# Mutations in an antibody Fv directed at a LytTR domain

The target is the LytTR family transcriptional regulator DNA-binding domain-containing protein from Brochothrix thermosphacta.

Target sequence: MVLTNQSQSIGYQIKDILYLTTSSGMKNTLLITTTYGEFFIDGKITQIKKKFELDGFYIGLKSYIINLSAIKSINHSIGFVYFQNDTILELNTPSARKLLNHFKNRGGV

Starting Fv, numbered sequentially along each chain: VH: QVQLLESGAVLARPGTSVKISCKASGFIFFGAGMHWVKQRPGQGLEWIGGNNPISGKIMYDPKFQGRVTITADTSTSTVFMELSSLRSEDTAVYYCAREHQNALDYWGQGTLVTVSS VL: DIQMTQSPSSLSASVGDRVTITCKASQDVYIRVSWYQQKPEKAPKSLIYYADRLEDGVPSRFSGSGSGTDYTLTISSLQPEDFATYYCLQRDDNSWTFGGGTKVEIK

Backbone model:
């Protein structure tokens, strides 16, 4: 699979994706944060969530699709999600707690 | 490469308004917050306001609340700041800056606004 | 309403010196602190984000540290190009606050 931004095109695997987000400034577009940088794709978050859920992403948040396998730790008291490559995603506290509860219920892997 | 190009210097009278622009290139515009920072001659940096690109919420420092309006045009990748009821203390350089990962990682060249009677 | 107290306001140092600049927040800012370098008549340049993470292309002599209310920028061996004014910045969900700045001058 290939992702393109204004500077480069890359091949990627699902494991390289950390999370996807919406933007209020662009309809039908998601930002994809990867280990290689940030890219975007066309599509509605509701449609894309179904695809990524099958690949082990958490889809329980309105504006985020998060790769559970890429998470190192969650500090839900301040909303920090730390990924294996040390990238930080900041969520509001309720969203971080919701993510943490789901992460625990998977058996802690 | 990331660039933020601000509009040209402005000479204005007290009590009027100014609107300055910041055109972005070299990055995914809607994926980043855009902020404005003031610096009076010989003084430090002062945050004016900025947007959260995910929520669309625009935040302002209380000192500027009610006098400043930040807007954006995604089709041209341009952010604007309008400052009304100008005073002499508004004479400053105004920077736009991109937010990425908790920092203002790229800055415009600055726009000098001079307010004189 | 978070205040950032940066110290010292100025310092004089020689090439090769270790320089330490501190910022103290009025409340816990949870490592949401970044550091900037500004040379005269130029825009600021980002050095450090999330308290201790070095921006790409910034020399390794720059480092950041801190937690809670106390944050530090260190230059391990000052170079001629490092004479500038340095600022810390905190952010939270509601506001962003710069420290007052530290002017680093050649001795």
């Amino acid at each position: 699979m290939v992702l393109t931004n204004q500077s480069q095109s890359i091949g990627y695997q699902i494991k390289d994706i950390l999370y996807l987000t919406t933007s209020s400034g662009m309809k039908n577009t998601l930002l994809i944060t990867t280990t290689y940088g940030e890219f975007f794709i066309d599509g509605k978050i509701t449609q894309i969530k179904k695809k990524f859920e099958l690949d082990g992403f958490y889809i329980g948040l309105k504006s985020y699709i998060i790769n559970l396998s890429a998470i190192k730790s969650i500090n839900h008291s301040i909303g920090f999600v730390y990924f294996q490559n040390d990238t930080i995603l900041e969520l509001n506290t309720p969203s971080a707690r919701k993510l943490l509860n789901h992460f625990k219920n998977r058996g802690g892997v | 490469q990331v660039q933020l190009l601000e509009s040209g210097a402005v000479l204005a009278r007290p009590g009027t308004s100014v609107k300055i622009s910041c055109k972005a290139s070299g990055f995914i515009f809607f994926g980043a917050g855009m902020h404005w920072v003031k610096q009076r001659p010989g003084q430090g940096l002062e945050w004016i306001g900025g947007n959260n690109p995910i929520s669309g919420k625009i935040m302002y420092d209380p000192k500027f609340q009610g006098r400043v309006t930040i807007t954006a045009d995604t089709s041209t990748s341009t952010v604007f700041m309008e400052l009304s009821s100008l005073r002499s203390e508004d004479t400053a350089v105004y920077y736009c800056a991109r937010e990425h990962q908790n920092a203002l990682d790229y800055w415009g060249q600055g726009t000098l606004v001079t307010v004189s009677s | 309403d978070i205040q950032m107290t940066q110290s010292p306001s100025s310092l004089s140092a020689s090439v090769g010196d270790r320089v330490t600049i501190t910022c103290k927040a009025s409340q816990d800012v949870y490592i949401r602190v970044s550091w900037y370098q500004q040379k005269p008549e130029k825009a600021p340049k980002s050095l450090i984000y999330y308290a201790d993470r070095l921006e790409d292309g910034v020399p390794s002599r720059f480092s950041g540290s801190g937690s809670g209310t106390d944050y530090t920028l260190t230059i391990s061996s000052l170079q001629p190009e490092d004479f500038a004014t340095y600022y810390c910045l905190q952010r939270d969900d509601n506001s962003w606050t710069f420290g007052g700045g530290t002017k680093v001058e050649i001795k």

Every structure and outcome described here is a computed prediction, and none rests on a binding measurement.

## CDR-L3 and CDR-H2

The first variant carries VL R91H, replacing a CDR-L3 arginine that forms a salt bridge with target E90. It is predicted to bind far worse than the starting design, which remains the baseline. The variant cannot be placed reliably on the target. Histidine is shorter than arginine and mostly neutral, so it probably cannot sustain the salt bridge.

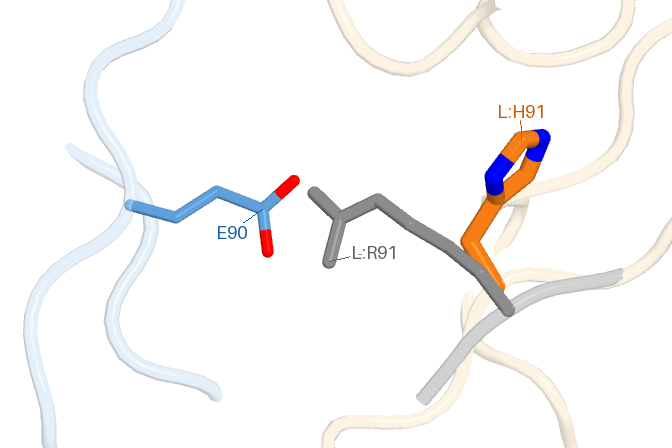
VL R91H near target E90, overlaid on the baseline pose, with the old side chain in gray, the new one in orange and the target in blue. Each close-up shows one of several predicted models, with close polar atoms joined by dashes; some don't hold up in repeat predictions, and the text doesn't count them.

VH K57E reverses the charge of a CDR-H2 residue that has no stable contact with the target. The variant underperforms in silico. VH E57 makes no stable contact either. Elsewhere, VH G26 and I28 gain contacts with target S7 and N5, respectively, while hydrogen bonds from VH G56 to target S24 and from VL R32 to target I78 disappear. A longer-range electrostatic effect may shift the pose.

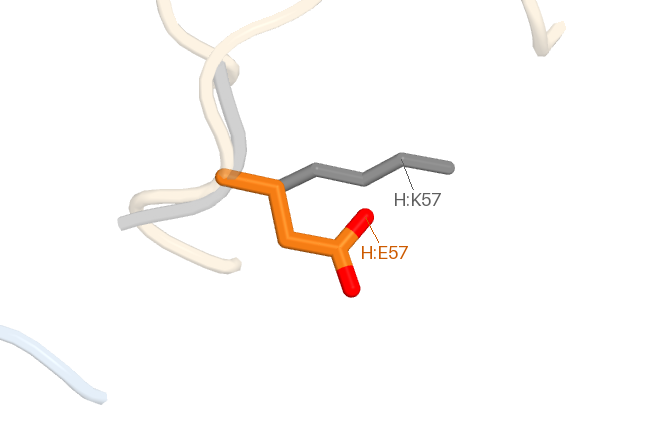
VH K57E, with the baseline binder overlaid on the variant's pose and no target residue close enough to show.

VH I54T puts a smaller, polar side chain in place of an isoleucine that rests against target T21. The mutation is predicted to improve binding and enters the baseline. VH T54 gives up that packing but forms a backbone-to-backbone hydrogen bond with target S24, and VH I28 gains contact with target E38. Because the new bond uses main-chain atoms, the benefit may come from how the loop settles.

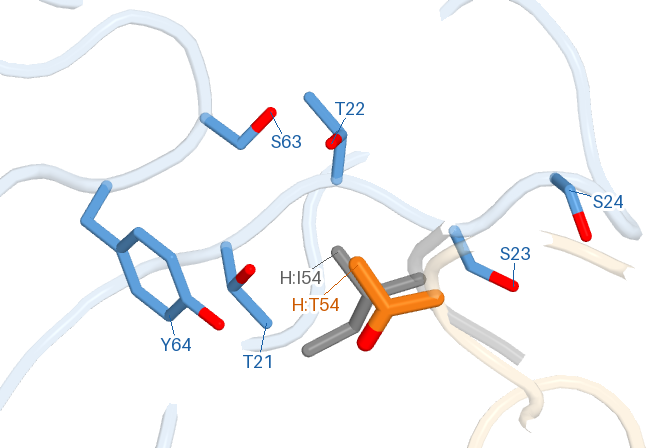
VH I54T beside target T21 to S24, S63 and Y64.

The next variant combines VH I58T, at a position with no persistent target contact, and VL R91H, which removes the arginine paired with target E90. It underperforms the baseline by a wide margin in silico and yields no dependable pose. VL R91H had a similar effect alone and could explain the loss, leaving the effect of VH I58T unknown.

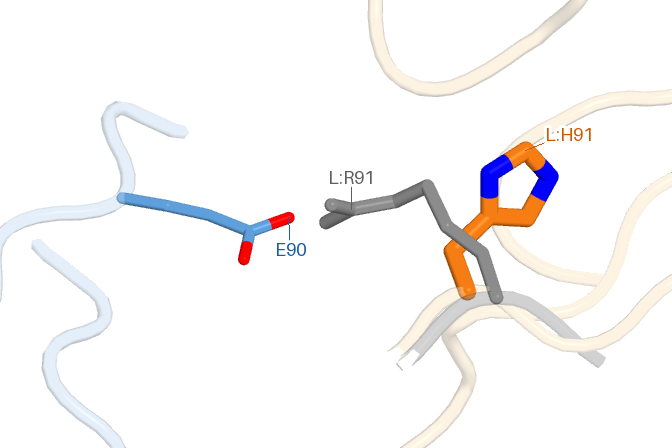
VL R91H and target E90.

## CDR-L1 and the target surface around I78 and F80

VL Y30W and VL R32L alter CDR-L1 together. In the baseline, VL Y30 lies against target I78, while VL R32 contacts target F80 and forms a salt bridge with target E90. The pair is predicted to impair binding severely, and the modelled complex is too uncertain to assign contacts. Leucine cannot replace the arginine's charge, a plausible cause, although the larger tryptophan may also fit poorly.

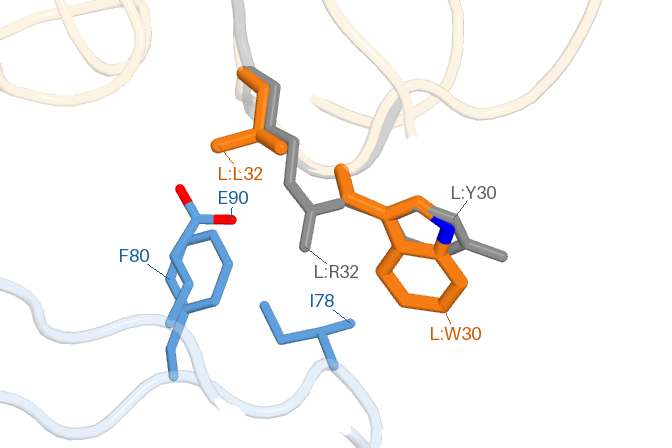
VL Y30W and R32L overlaid on the baseline pose, with target I78, F80 and E90.

VH G56P replaces a glycine whose backbone hydrogen-bonds to target S24, and the accompanying VL I31W enlarges a side chain that sits against target F80. This variant is predicted to bind far worse. No reliable binding geometry emerges. Proline restricts the backbone and lacks an amide hydrogen, while tryptophan may crowd the light-chain contact, so either mutation could be responsible.

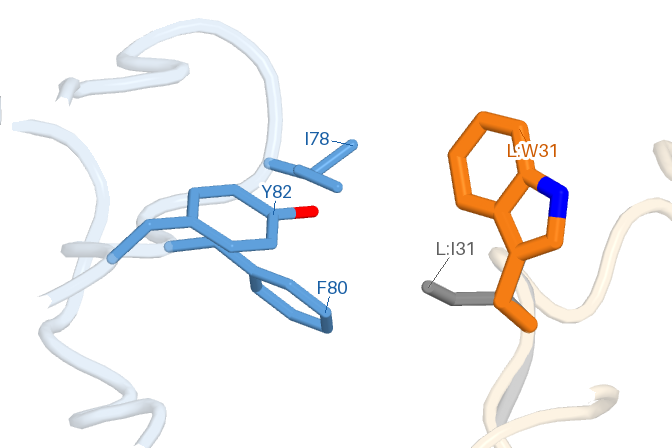
VL I31W overlaid on the baseline pose, with target I78, F80 and Y82.

## CDR-H2 and the CDR3 loops

VH T54I restores isoleucine where threonine shares a backbone hydrogen bond with target S24. It comes with VH E99K, a charge reversal at a CDR-H3 position without stable target contact. The variant outperforms the baseline in silico, and both mutations are carried forward. VH I54 keeps the backbone bond and packs against target T21 and Y64, while VH K99 still has no steady partner.

With the reversion, this variant differs from the starting design only by VH E99K, so its advantage over the start belongs to that mutation. No direct contact of the lysine explains it. It may influence loop conformation or ease the approach to acidic target residues such as E38 and E90.

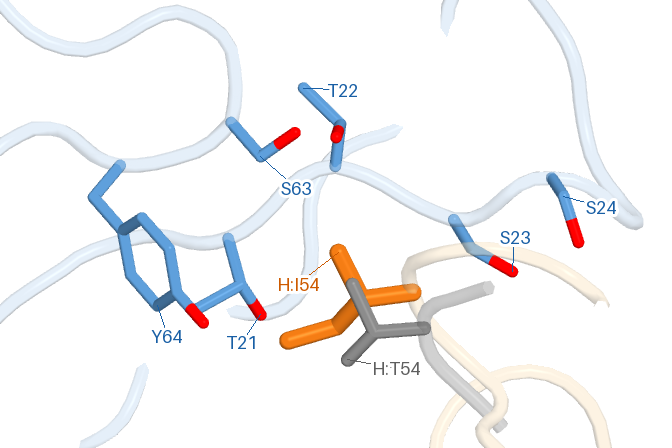
VH T54I among target T21 to S24, S63 and Y64.

VH S55K introduces a long, positive side chain where serine only grazes target S24. It is predicted to impair binding relative to the new baseline. The lysine makes the same marginal contact, so the contacts offer no explanation. Added positive charge does not appear to help everywhere.

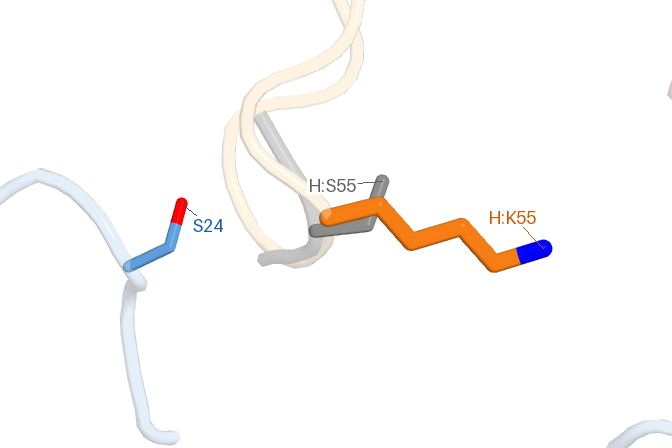
VH S55K next to target S24.

VL D92Y exchanges a CDR-L3 aspartate, which has no lasting target contact, for an aromatic residue. Predicted binding is essentially unchanged, and the baseline keeps the aspartate. The tyrosine also finds no partner, which suggests that this position contributes little despite being next to VL R91.

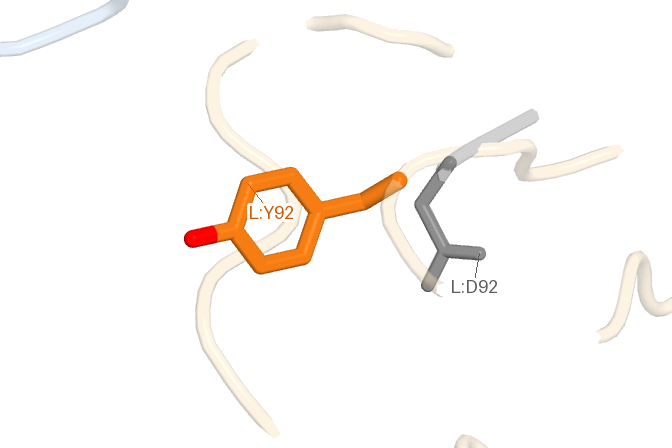
VL D92Y, with no target residue near enough to be drawn.

VH I54F is paired with VL R32G. VH I54 contacts target T21 and Y64 and bonds to the backbone of target S24. VL R32 engages the target through a hydrogen bond to the I78 backbone, packing against F80 and a salt bridge with E90. The variant is predicted to bind much worse, and its position on the target is unresolved. Glycine removes the entire arginine side chain, a likely cost, though phenylalanine may also be too bulky for its site.

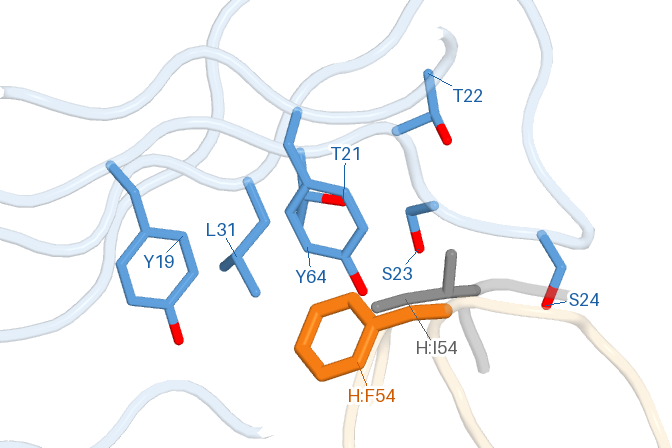
VH I54F with target Y19, T21 to S24, L31 and Y64.

VH P53R and VH I54A change adjacent CDR-H2 residues. The proline's backbone hydrogen-bonds to target S23 and S24, and the isoleucine contacts target T21, S24 and Y64. Together they underperform heavily in silico. VH R53 forms a salt bridge with target E38, but VH A54 only brushes target T22, S24 and Y64, and VH G56 loses its bond to target S24. The new charge pair apparently cannot make up for the lost packing and backbone bonds.

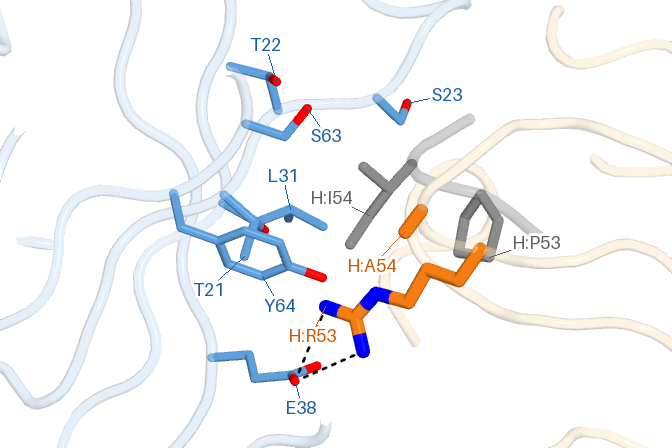
VH P53R and I54A with target T21 to S23, L31, E38, S63 and Y64.

## CDR-H1 and CDR-L2

VH G26S adds a small side chain to a CDR-H1 residue in marginal contact with target Q6. The variant is predicted to bind worse. The serine likewise only skims target Q6, but VH I28 loses its packing against target N5, L31 and F39, while VH H100 gains packing and a hydrogen bond with target E38. Glycine may permit a loop shape that keeps VH I28 seated.

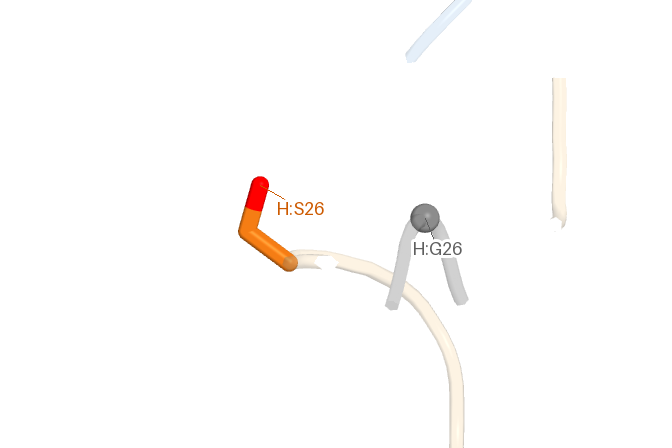
VH G26S, with the baseline binder superposed on the variant's pose and no target residue within drawing range.

VL Y50F removes the hydroxyl from a CDR-L2 tyrosine that packs against target F80, I88 and E90 and hydrogen-bonds to the last of these. The variant performs about as well as the baseline in silico and is not adopted. VL F50 retains the contacts with target F80 and I88 but loses those with target E90. The ring therefore seems to matter more than the hydroxyl.

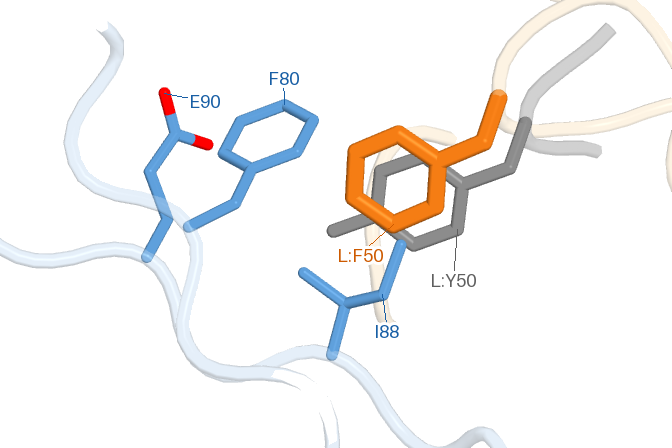
VL Y50F with target F80, I88 and E90.

VH I28V shortens a side chain that touches target N5, L31, E38, F39 and F40, and VH S55K again replaces the serine at the edge of target S24. The combination is predicted to impair binding. VH V28 retains only target L31, and VH K55 has no stable contact. VH F30 also loses its packing and hydrogen bond with target S23, and VH P53 loses its bond to the target S24 backbone. Reduced packing is a plausible cost, but VH S55K is unfavorable alone, so the valine's share is uncertain.

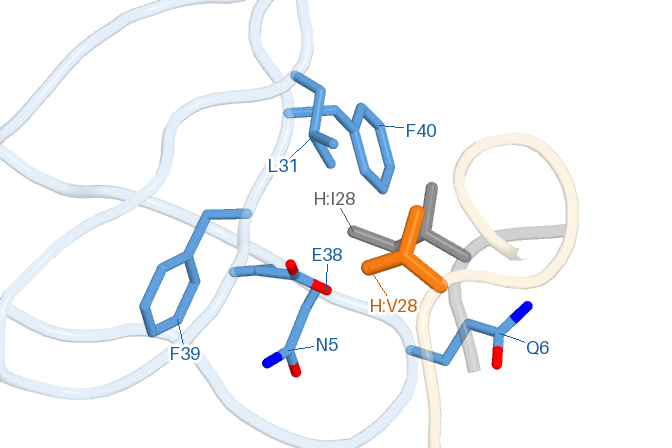
VH I28V with target N5, Q6, L31 and E38 to F40.

## CDR-H2 together with CDR-L1

VH S55T changes the serine that lightly touches target S24, while VL R32D reverses the charge of the arginine that engages target I78, F80 and E90. The variant is predicted to bind far worse, with no trustworthy pose. Aspartate would be expected to repel target E90. Leucine, glycine and aspartate at VL position 32 all accompany large losses, which points to a need for the arginine, although each comes with a second mutation.

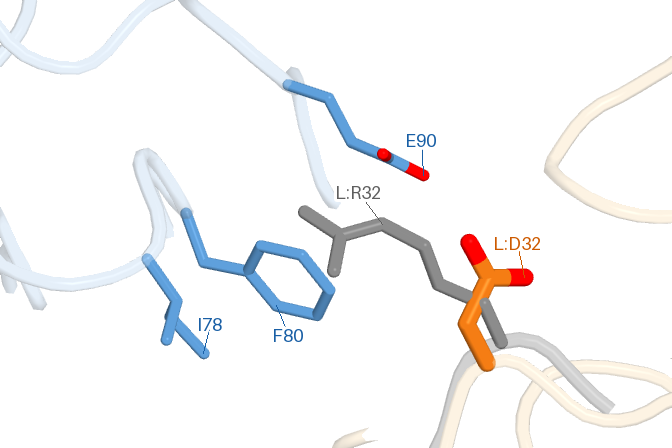
VL R32D overlaid on the baseline pose, with target I78, F80 and E90.

VH P53L and VL Y30L replace the proline whose backbone bonds to target S23 and S24 and the tyrosine that rests on target I78. This variant greatly underperforms in silico. VL L30 still packs against target I78, whereas VH L53 hardly reaches target S23, and VH F30 loses its hydrogen bond to that serine. As in the variant containing VH P53R, losing the proline may disturb the loop's shape, but neither variant isolates that change.

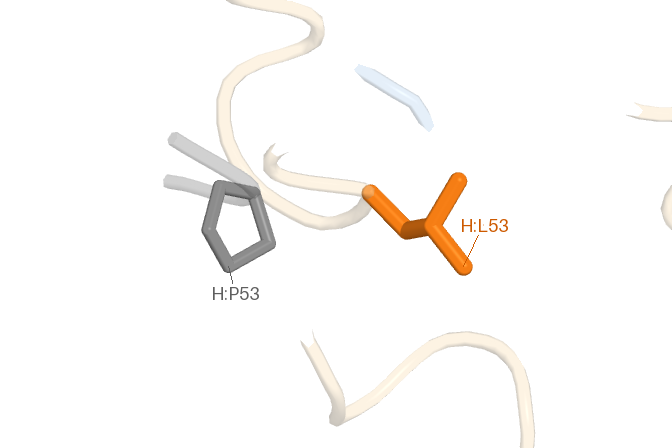
VH P53L, with no target residue close enough to appear.

## The interface as a whole

The best design is the baseline established by VH T54I and VH E99K. Its only net mutation is VH E99K, yet it is predicted to bind far better than the starting design, and its interface is modelled with confidence.

Final Fv: VH: QVQLLESGAVLARPGTSVKISCKASGFIFFGAGMHWVKQRPGQGLEWIGGNNPISGKIMYDPKFQGRVTITADTSTSTVFMELSSLRSEDTAVYYCARKHQNALDYWGQGTLVTVSS VL: DIQMTQSPSSLSASVGDRVTITCKASQDVYIRVSWYQQKPEKAPKSLIYYADRLEDGVPSRFSGSGSGTDYTLTISSLQPEDFATYYCLQRDDNSWTFGGGTKVEIK

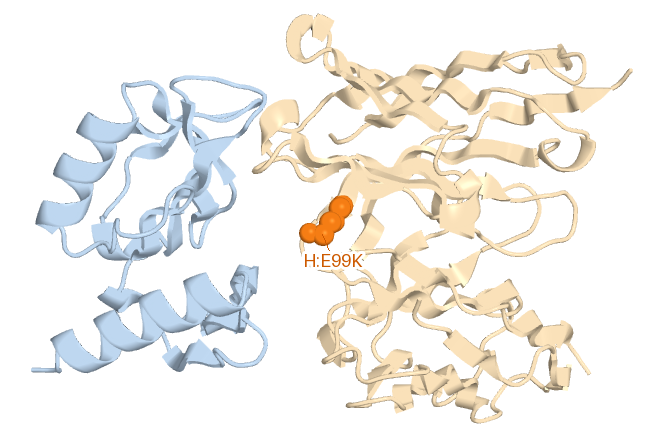
The whole final complex, with the target in pale blue, the binder in pale orange and the side chain introduced by VH E99K as orange spheres.

On the light chain, the predictions favor arginines at VL positions 32 and 91, both paired with target E90, with the most direct evidence at position 91. Around them, VL Y30, I31 and Y50 supply aromatic or aliphatic packing against target I78, F80 and I88, and VL R53 contacts target D86 and I88. Phenylalanine serves about as well as tyrosine at VL position 50, and VL position 92 tolerates tyrosine.

On the heavy chain, the predictions favor hydrophobic side chains at VH I28 and F30, against the target surface around M26, L31 and F40. They also favor a CDR-H2 shape in which VH P53, I54 and G56 offer backbone hydrogen bonds to target S23 and S24. Threonine at VH position 54 outperforms isoleucine in silico alongside VH E99 but is untested with VH K99. Lysine is preferred to glutamate at VH positions 57 and 99, although neither holds a steady target contact.

The predictions argue against removing either arginine that pairs with target E90, replacing VH G26 with serine, or placing lysine at VH position 55. On the weaker evidence of paired mutations, they also discourage replacing VH P53 or G56, shortening VH I28, and putting tryptophan at VL position 30 or 31.